Shaping a nanobody against Prophage Lp2 protein 8

A methionine near the C-terminus marked out the binding site on Prophage Lp2 protein 8 from Loigolactobacillus. It sat in a loop beside a helical surface, with a leucine and two tryptophans of the starting nanobody gathered around it. Nothing here was measured at the bench: all structures and effects on binding were computed.

Target sequence: MKEDLETVIGYMGHRYKTFDPFVIAEKLNVQVEWQNFGERPIGETKYYPTMNGNKAPIILLNEKVRDRPERYFAMAHELGHVIEHEGLESYYEFNRRNRSKVEVEADTFAAHLLTNLFVEEHDRAANNYQELVWTYGFPKMSSY

Starting nanobody, numbered sequentially along the chain: EVQLVESGGGLVQAGGSLRLSCVASGISIKFKLMAWYRQPPGNERDWVATIIGSLTFYADSVKGRFTVSRDNAKNTLYLQMNSLEPEDTATYYCWDYDDDIWGQGTLVTVSS

Co-folded model of the target and the binder:
Amino acid sequence: MKEDLETVIGYMGHRYKTFDPFVIAEKLNVQVEWQNFGERPIGETKYYPTMNGNKAPIILLNEKVRDRPERYFAMAHELGHVIEHEGLESYYEFNRRNRSKVEVEADTFAAHLLTNLFVEEHDRAANNYQELVWTYGFPKMSSY
Amino acid sequence: EVQLVESGGGLVQAGGSLRLSCVASGISIKFKLMAWYRQPPGNERDWVATIIGSLTFYADSVKGRFTVSRDNAKNTLYLQMNSLEPEDTATYYCWDYDDDIWGQGTLVTVSS
Repeated sequence: MKEDLETVIGYMGHRYKTFDPFVIAEKLNVQVEWQNFGERPIGETKYYPTMNGNKAPIILLNEKVRDRPERYFAMAHELGHVIEHEGLESYYEFNRRNRSKVEVEADTFAAHLLTNLFVEEHDRAANNYQELVWTYGFPKMSSY
Repeated sequence: EVQLVESGGGLVQAGGSLRLSCVASGISIKFKLMAWYRQPPGNERDWVATIIGSLTFYADSVKGRFTVSRDNAKNTLYLQMNSLEPEDTATYYCWDYDDDIWGQGTLVTVSS
């Protein structure tokens, strides 16, 4: 599982010349739209029939994060749904029944992709979790 | 029904090592965002380490000394603590970020 994910992300970076999830979605011809969801959700992936009878993914992102670092984590999370499902309808049906597991896998995809994007944009690895929070909207690790 | 149970705490001399365990029941921790926190006496819980998939992140104060890991077959999160210092004295908690569930904690005391 771990090796498969890192292999997929490495392939994507080589193939598309970037780890930026917005650019990758564009190059995959995945439609991305911004919507006013109110507070939640931050993003959503849906599938629509195409004219040739296949189904195509569309990523919906919450307008509230459009100009915030969270747009990156949200986009990468939704892209994770698209990539890990390979666009298969039966896989989407299965994952609907296992939503909590699928969401965790999408978060893991997002974290791995965006740590690579950090290297791409800064020419160094992120050594401080806070940098990832500020740059890409990773979950905050507040004091409690 | 869902529980996280920490163990492995105790008294150790400065420079020593301990391995903490957090056993999950009622849920799988596979791929979850899991974290270790610690609460020094009279203070709030401070972040120690996070694991997301295979990625690990550490507070500056423990980087290079502590290692977080997980064993999916045992449904267990670990914190290997090396080169312990008196400032590491705290109650250590594991946290399931995705479900917002905390363990009860295990006390670590580091004597000089």

That methionine, Met141, met the binder's Leu33, Trp47 and Trp95. CDR1 and CDR2 lay along the target helix carrying Val104, Thr108, Ala111 and His112, while the framework followed the target's tail out to Tyr144. This design was the first baseline.

In silico, serine in place of Gly53 lowered affinity sharply. This CDR2 glycine had only grazed the target's Thr108 and His112, and the mutant had no reliable pose. The loop may have needed either the lack of a side chain or a backbone conformation that glycine adopts easily.

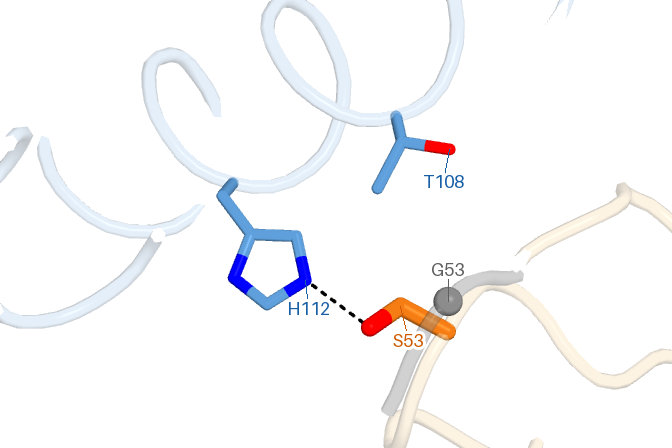
Serine in place of Gly53, near the target's Thr108 and His112, with the old residue gray, the new one orange and the target blue. The close-ups each come from a single predicted structure, whose polar contacts are dashed; the text counts only contacts that most of the models share.

Carrying phenylalanine in place of Tyr97, the binder was predicted to bind worse than the baseline. The CDR3 tyrosine had rested on the target's Pro139, and without its hydroxyl the binder could not be placed with confidence. That contact did not explain the loss, since phenylalanine retains the ring.

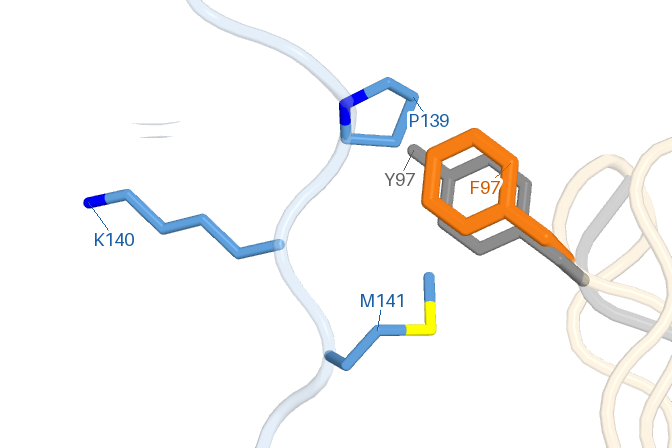
Phenylalanine in place of Tyr97, with the target's Pro139, Lys140 and Met141.

With valine in place of Lys32 and leucine in place of Asp99, the modelled binder held the target more firmly. In CDR1, valine lay against the target's Val104 as lysine had; in CDR3, leucine brushed the target's Arg97, where aspartate had made no lasting contact. The pose shifted, bringing the binder's Thr50 onto the target's Tyr129 and Met141 and loosening contacts with its Tyr144. Neither mutation could be credited alone, and both entered the baseline.

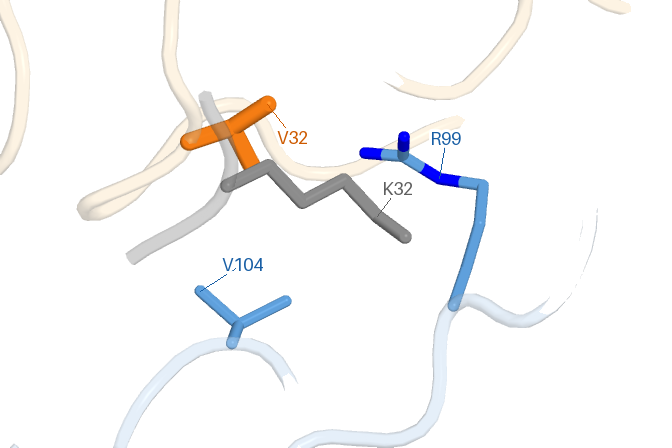
Valine in place of Lys32, with the target's Arg99 and Val104.

Proline in place of Ser54, together with glutamine in place of Asp96, greatly lowered the computed affinity. The CDR2 serine had hydrogen-bonded to the target's Glu6, whereas the CDR3 aspartate had no regular partner on the target. No convincing pose emerged. Proline removes the hydroxyl and constrains the backbone, making it a plausible cause, though the mutations were not separated.

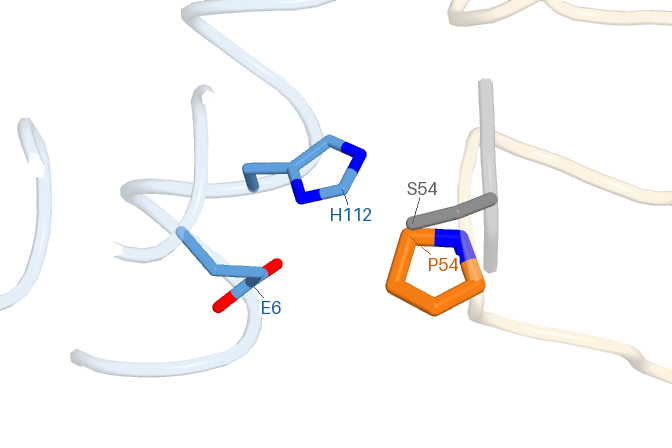
Proline in place of Ser54, with the target's Glu6 and His112.

Carrying aspartate in place of Leu55, the binder was expected to bind worse than the baseline. This CDR2 leucine had covered the target's Ala111, His112 and Thr115, and the mutant's placement was uncertain. A short carboxylate would probably pay to shed its water there while replacing little of the nonpolar contact.

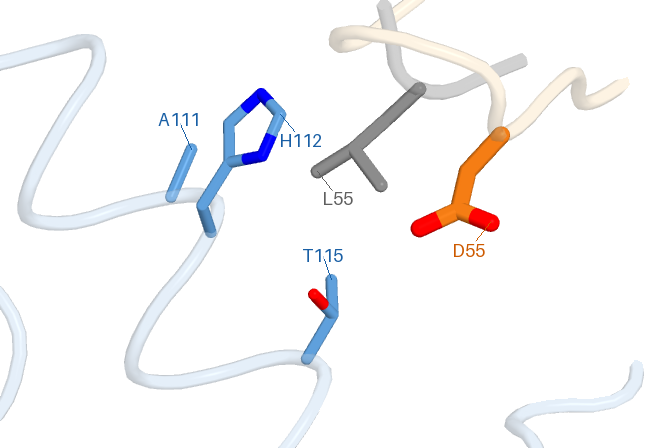
Aspartate in place of Leu55, with the target's Ala111, His112 and Thr115.

With leucine in place of Phe31, the binder was predicted to grip more firmly. In the baseline, this CDR1 phenylalanine leaned on the target's Met1. Leucine instead settled against the target's Thr108, with a backbone hydrogen bond to it, suggesting that the smaller side chain fitted the helix more comfortably. The mutation was kept.

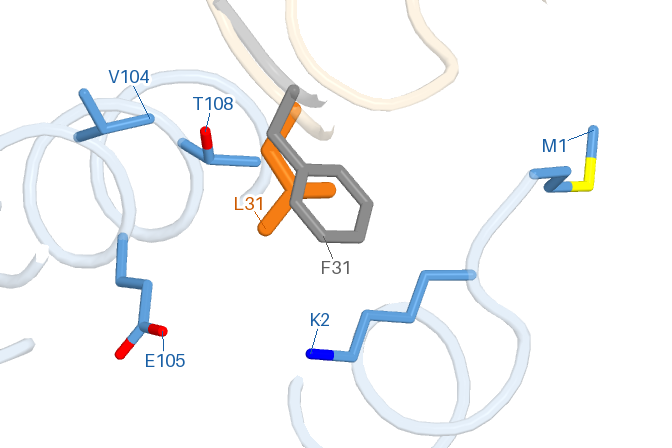
Leucine in place of Phe31, with the target's Met1, Val104, Glu105 and Thr108.

In silico, proline in place of Phe57 cost a great deal of affinity. The CDR2 ring had lain against the target's Tyr129 and Leu132, and the mutant found no dependable pose. Proline could hardly span that hydrophobic patch and may also have distorted the backbone.

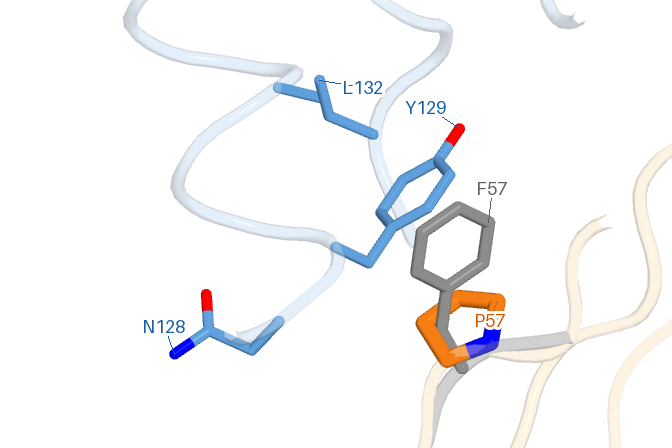
Proline in place of Phe57, laid onto the earlier pose beside the target's Asn128, Tyr129 and Leu132.

Carrying asparagine in place of Leu31, valine in place of Ile52 and asparagine in place of Tyr97, the binder bound far worse in the model. Asn31 kept the backbone hydrogen bond to the target's Thr108, but neither it nor Val52 packed against that threonine any longer. Val52 still reached the target's Ala111, while Asn97 only skimmed its Pro139. CDR1 picked up contacts with the target's Arg99, but the binder's Leu33 and Trp47 came off Met141. Thinner packing overall was the likely cause.

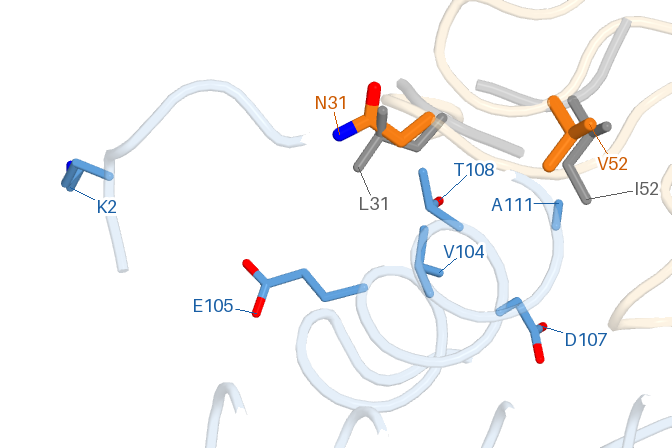
Valine in place of Ile52 and asparagine in place of Leu31, with the target's Val104, Thr108 and Ala111.

With arginine in place of Trp95, the modelled hold on the target was much weaker. The CDR3 tryptophan had pressed on the target's Met141 and Ser142; arginine instead lay against its Tyr144 and hydrogen-bonded to it. The binder's Tyr37 lost its hydrogen bond to the tail, and Thr50 its packing. New contacts elsewhere apparently could not make up for uncovering the methionine.

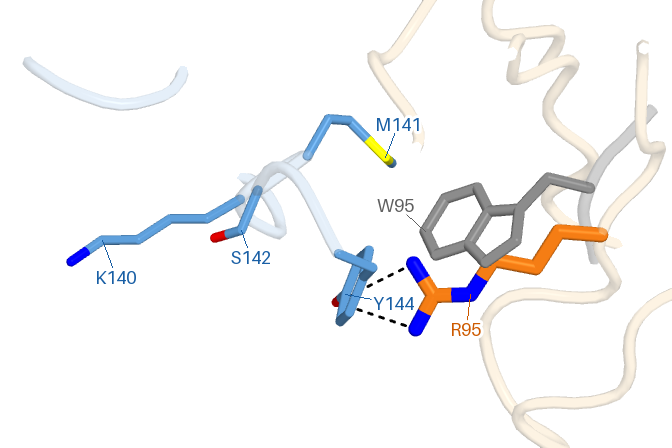
Arginine in place of Trp95, with the target's Met141, Ser142 and Tyr144.

Phenylalanine in place of Leu33, combined with serine in place of Trp95, cut the predicted affinity severely. Both original residues had touched the target's Met141, with the CDR1 leucine also reaching Pro139, and the mutant had no trustworthy pose. Crowding one side of the methionine, emptying the other, or both could have been responsible.

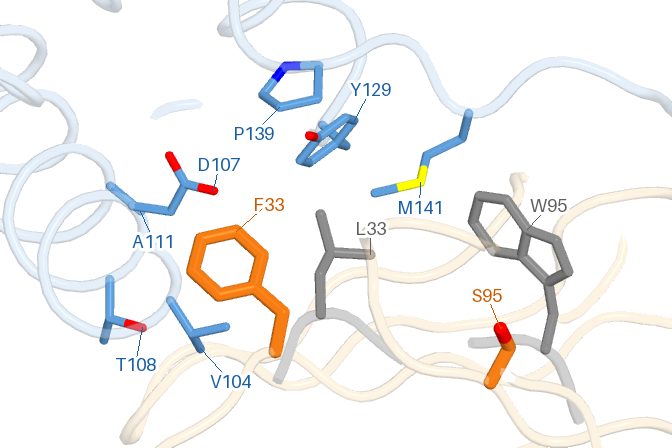
Phenylalanine in place of Leu33 and serine in place of Trp95, with the target's Tyr129, Pro139 and Met141.

Carrying phenylalanine in place of Ile52, the binder was predicted to bind far better than the baseline. The CDR2 isoleucine had reached only the target's Thr108 and Ala111. The ring kept Ala111 and extended to Phe73, Asp107, Phe138 and Pro139, apparently filling a largely hydrophobic pocket between the target's helices and C-terminal loop. Although the binder's Trp47 slipped off the target's Tyr129, this design became the baseline.

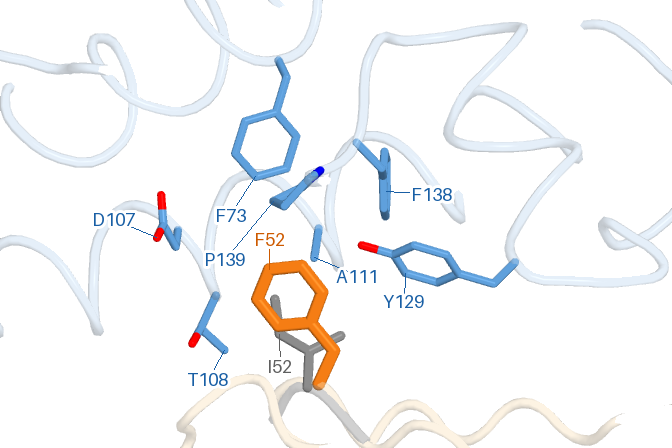
Phenylalanine in place of Ile52, with the target's Phe73, Asp107, Ala111, Phe138 and Pro139.

With glutamate in place of Asp96, the modelled binder held on about as firmly. Neither CDR3 acid engaged the target consistently, which probably explained the indifference. Elsewhere, the binder's Leu33 gained the target's Tyr129, and its Trp47 lost the target's Met141. The aspartate stayed.

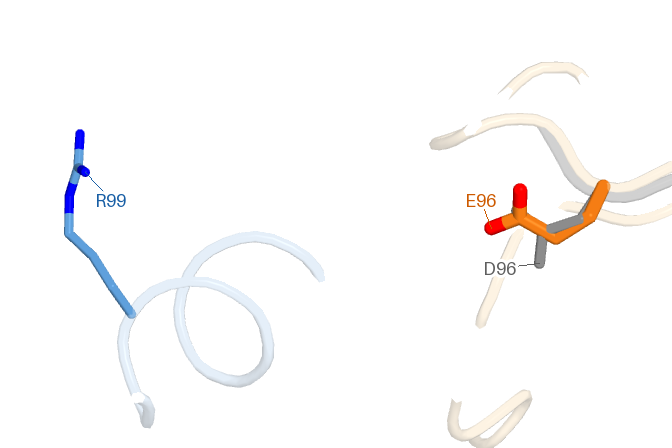
Glutamate in place of Asp96, with the target's Arg99.

In silico, asparagine in place of Ser54, phenylalanine in place of Trp95 and glutamine in place of Asp100 together lowered affinity steeply. Asn54 kept the backbone hydrogen bond to the target's His112 and packed against it, but lost the bond to Glu6 and the contact with Lys2. In CDR3, Phe95 fell short of the target's Met141 and Ser142, and Gln100 gave up a glancing contact with its Arg97. The damage could not be assigned to any one mutation.

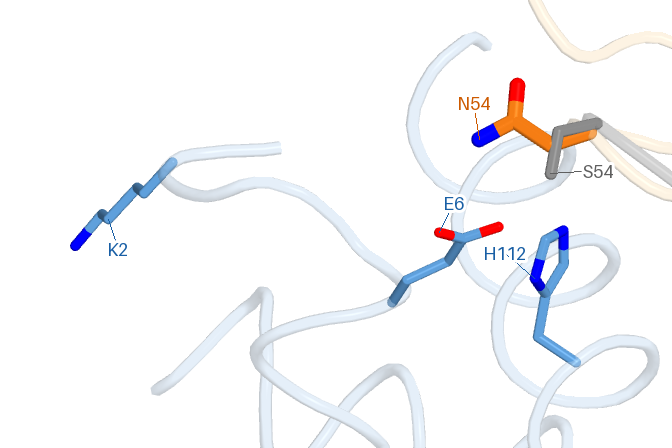
Asparagine in place of Ser54, with the target's Lys2, Glu6 and His112.

Carrying tryptophan in place of Thr50, the binder was expected to bind far worse. The CDR2 threonine had been tucked against the target's Tyr129 and Met141, and the mutant could not be positioned reliably. An indole was probably too large for that space.

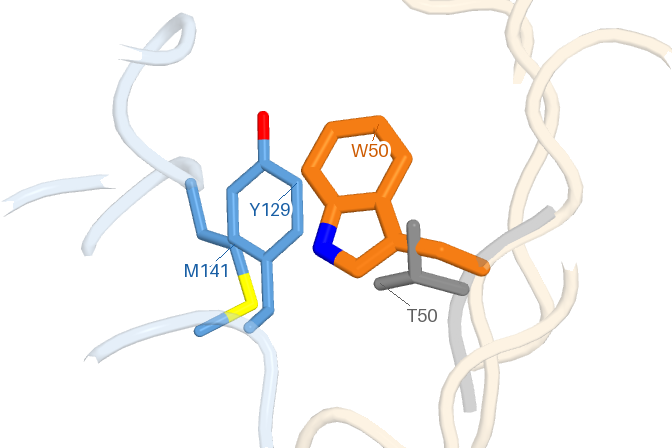
Tryptophan in place of Thr50, with the target's Tyr129 and Met141.

With lysine in place of Val32, isoleucine in place of Thr50 and leucine in place of Thr56, the binder held the target more firmly in the model. The restored lysine still met the target's Val104, and CDR2 position 56 remained out of steady contact. Ile50 kept the target's Tyr129 and Met141, and the binder's Trp47 returned to that tyrosine. Isoleucine, branched like threonine but nonpolar, may have suited those neighbours better, though its effect was not isolated. All three mutations were carried forward.

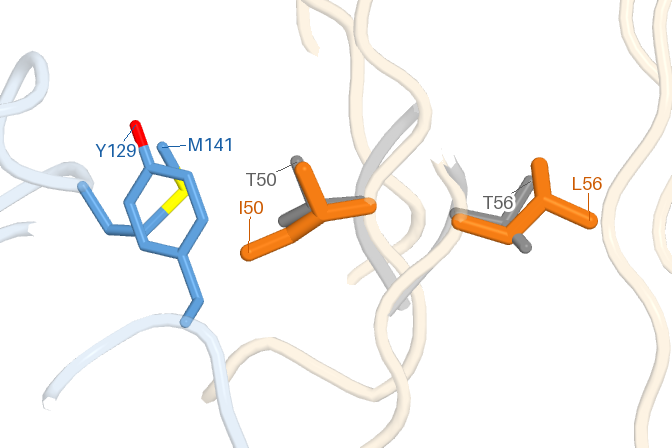
Isoleucine in place of Thr50 and leucine in place of Thr56, with the target's Tyr129 and Met141.

Threonine in place of Tyr97 left the computed affinity essentially unchanged. It gave up the target's Pro139 and only brushed its Arg99. The binder's Leu33 and Trp95 also lost some packing, but the framework gained contacts along the target's tail, and the binder's Asp98 no longer sat near the target's like-charged Asp107. These changes may have cancelled, and the baseline kept its tyrosine.

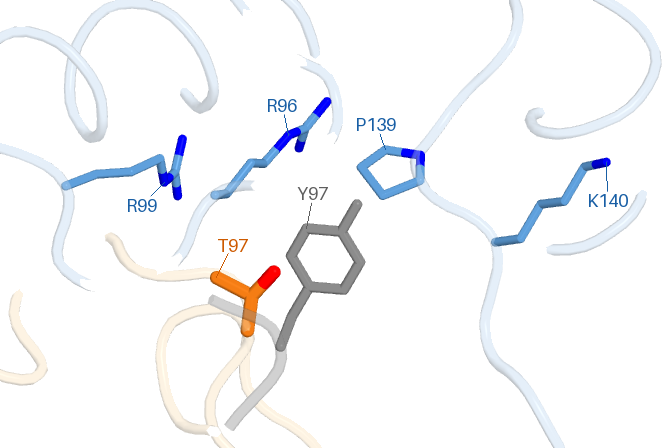
Threonine in place of Tyr97, with the target's Arg96, Arg99, Pro139 and Lys140.

Carrying serine in place of Ala35, the binder was predicted to bind much like the baseline. Both small CDR1 residues made only marginal contact with the target's Met141, so the hydroxyl seemed to add little. The alanine was retained.

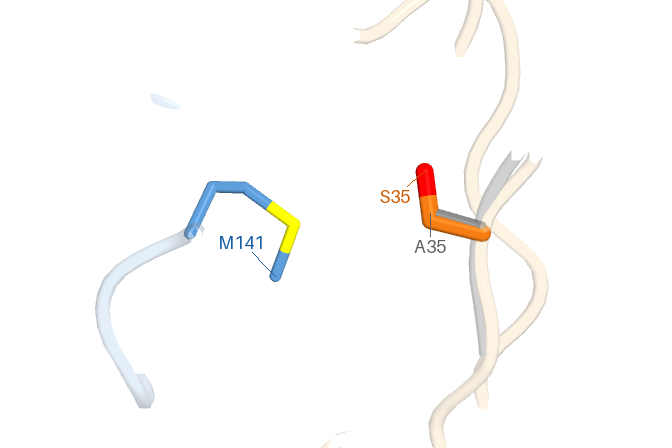
Serine in place of Ala35, with the target's Met141.

The best design overall differed from the start by Leu31, Ile50, Phe52, Leu56 and Leu99. Its interface was modelled with confidence, and it was predicted to bind far better than the starting nanobody.

Final sequence: EVQLVESGGGLVQAGGSLRLSCVASGISIKLKLMAWYRQPPGNERDWVAIIFGSLLFYADSVKGRFTVSRDNAKNTLYLQMNSLEPEDTATYYCWDYDLDIWGQGTLVTVSS

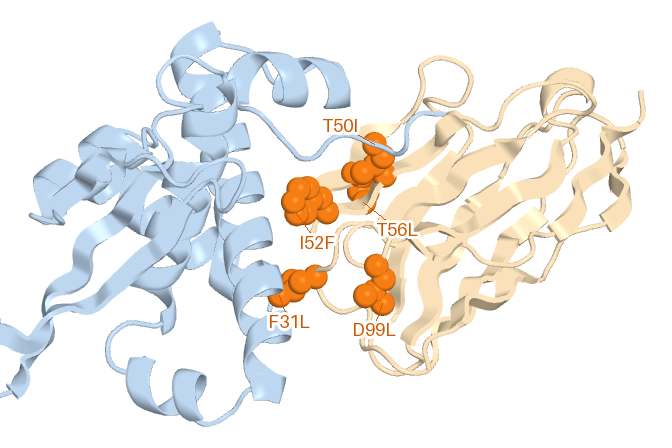
The final complex, with the target pale blue, the binder pale orange and the side chains that differ from the start as orange spheres.

The predictions favored hydrophobic side chains sized to their sites. The clearest gain came from phenylalanine at binder position 52, reaching the target's Phe73 and Phe138. Leucines at 31 and 55 suited the target helix, and Phe57 covered the target's Tyr129 and Leu132. Around the target's Met141, the preferred set was Leu33, Trp47, Ile50 and Trp95, with Gly53 and Ser54 best left alone in CDR2. Binder positions 35 and 96 tolerated conservative changes, and 97 accepted threonine but not phenylalanine. The predictions argued against proline in CDR2, a negative charge at 55 and great bulk at 50, and every design that gave up Trp95 fared far worse.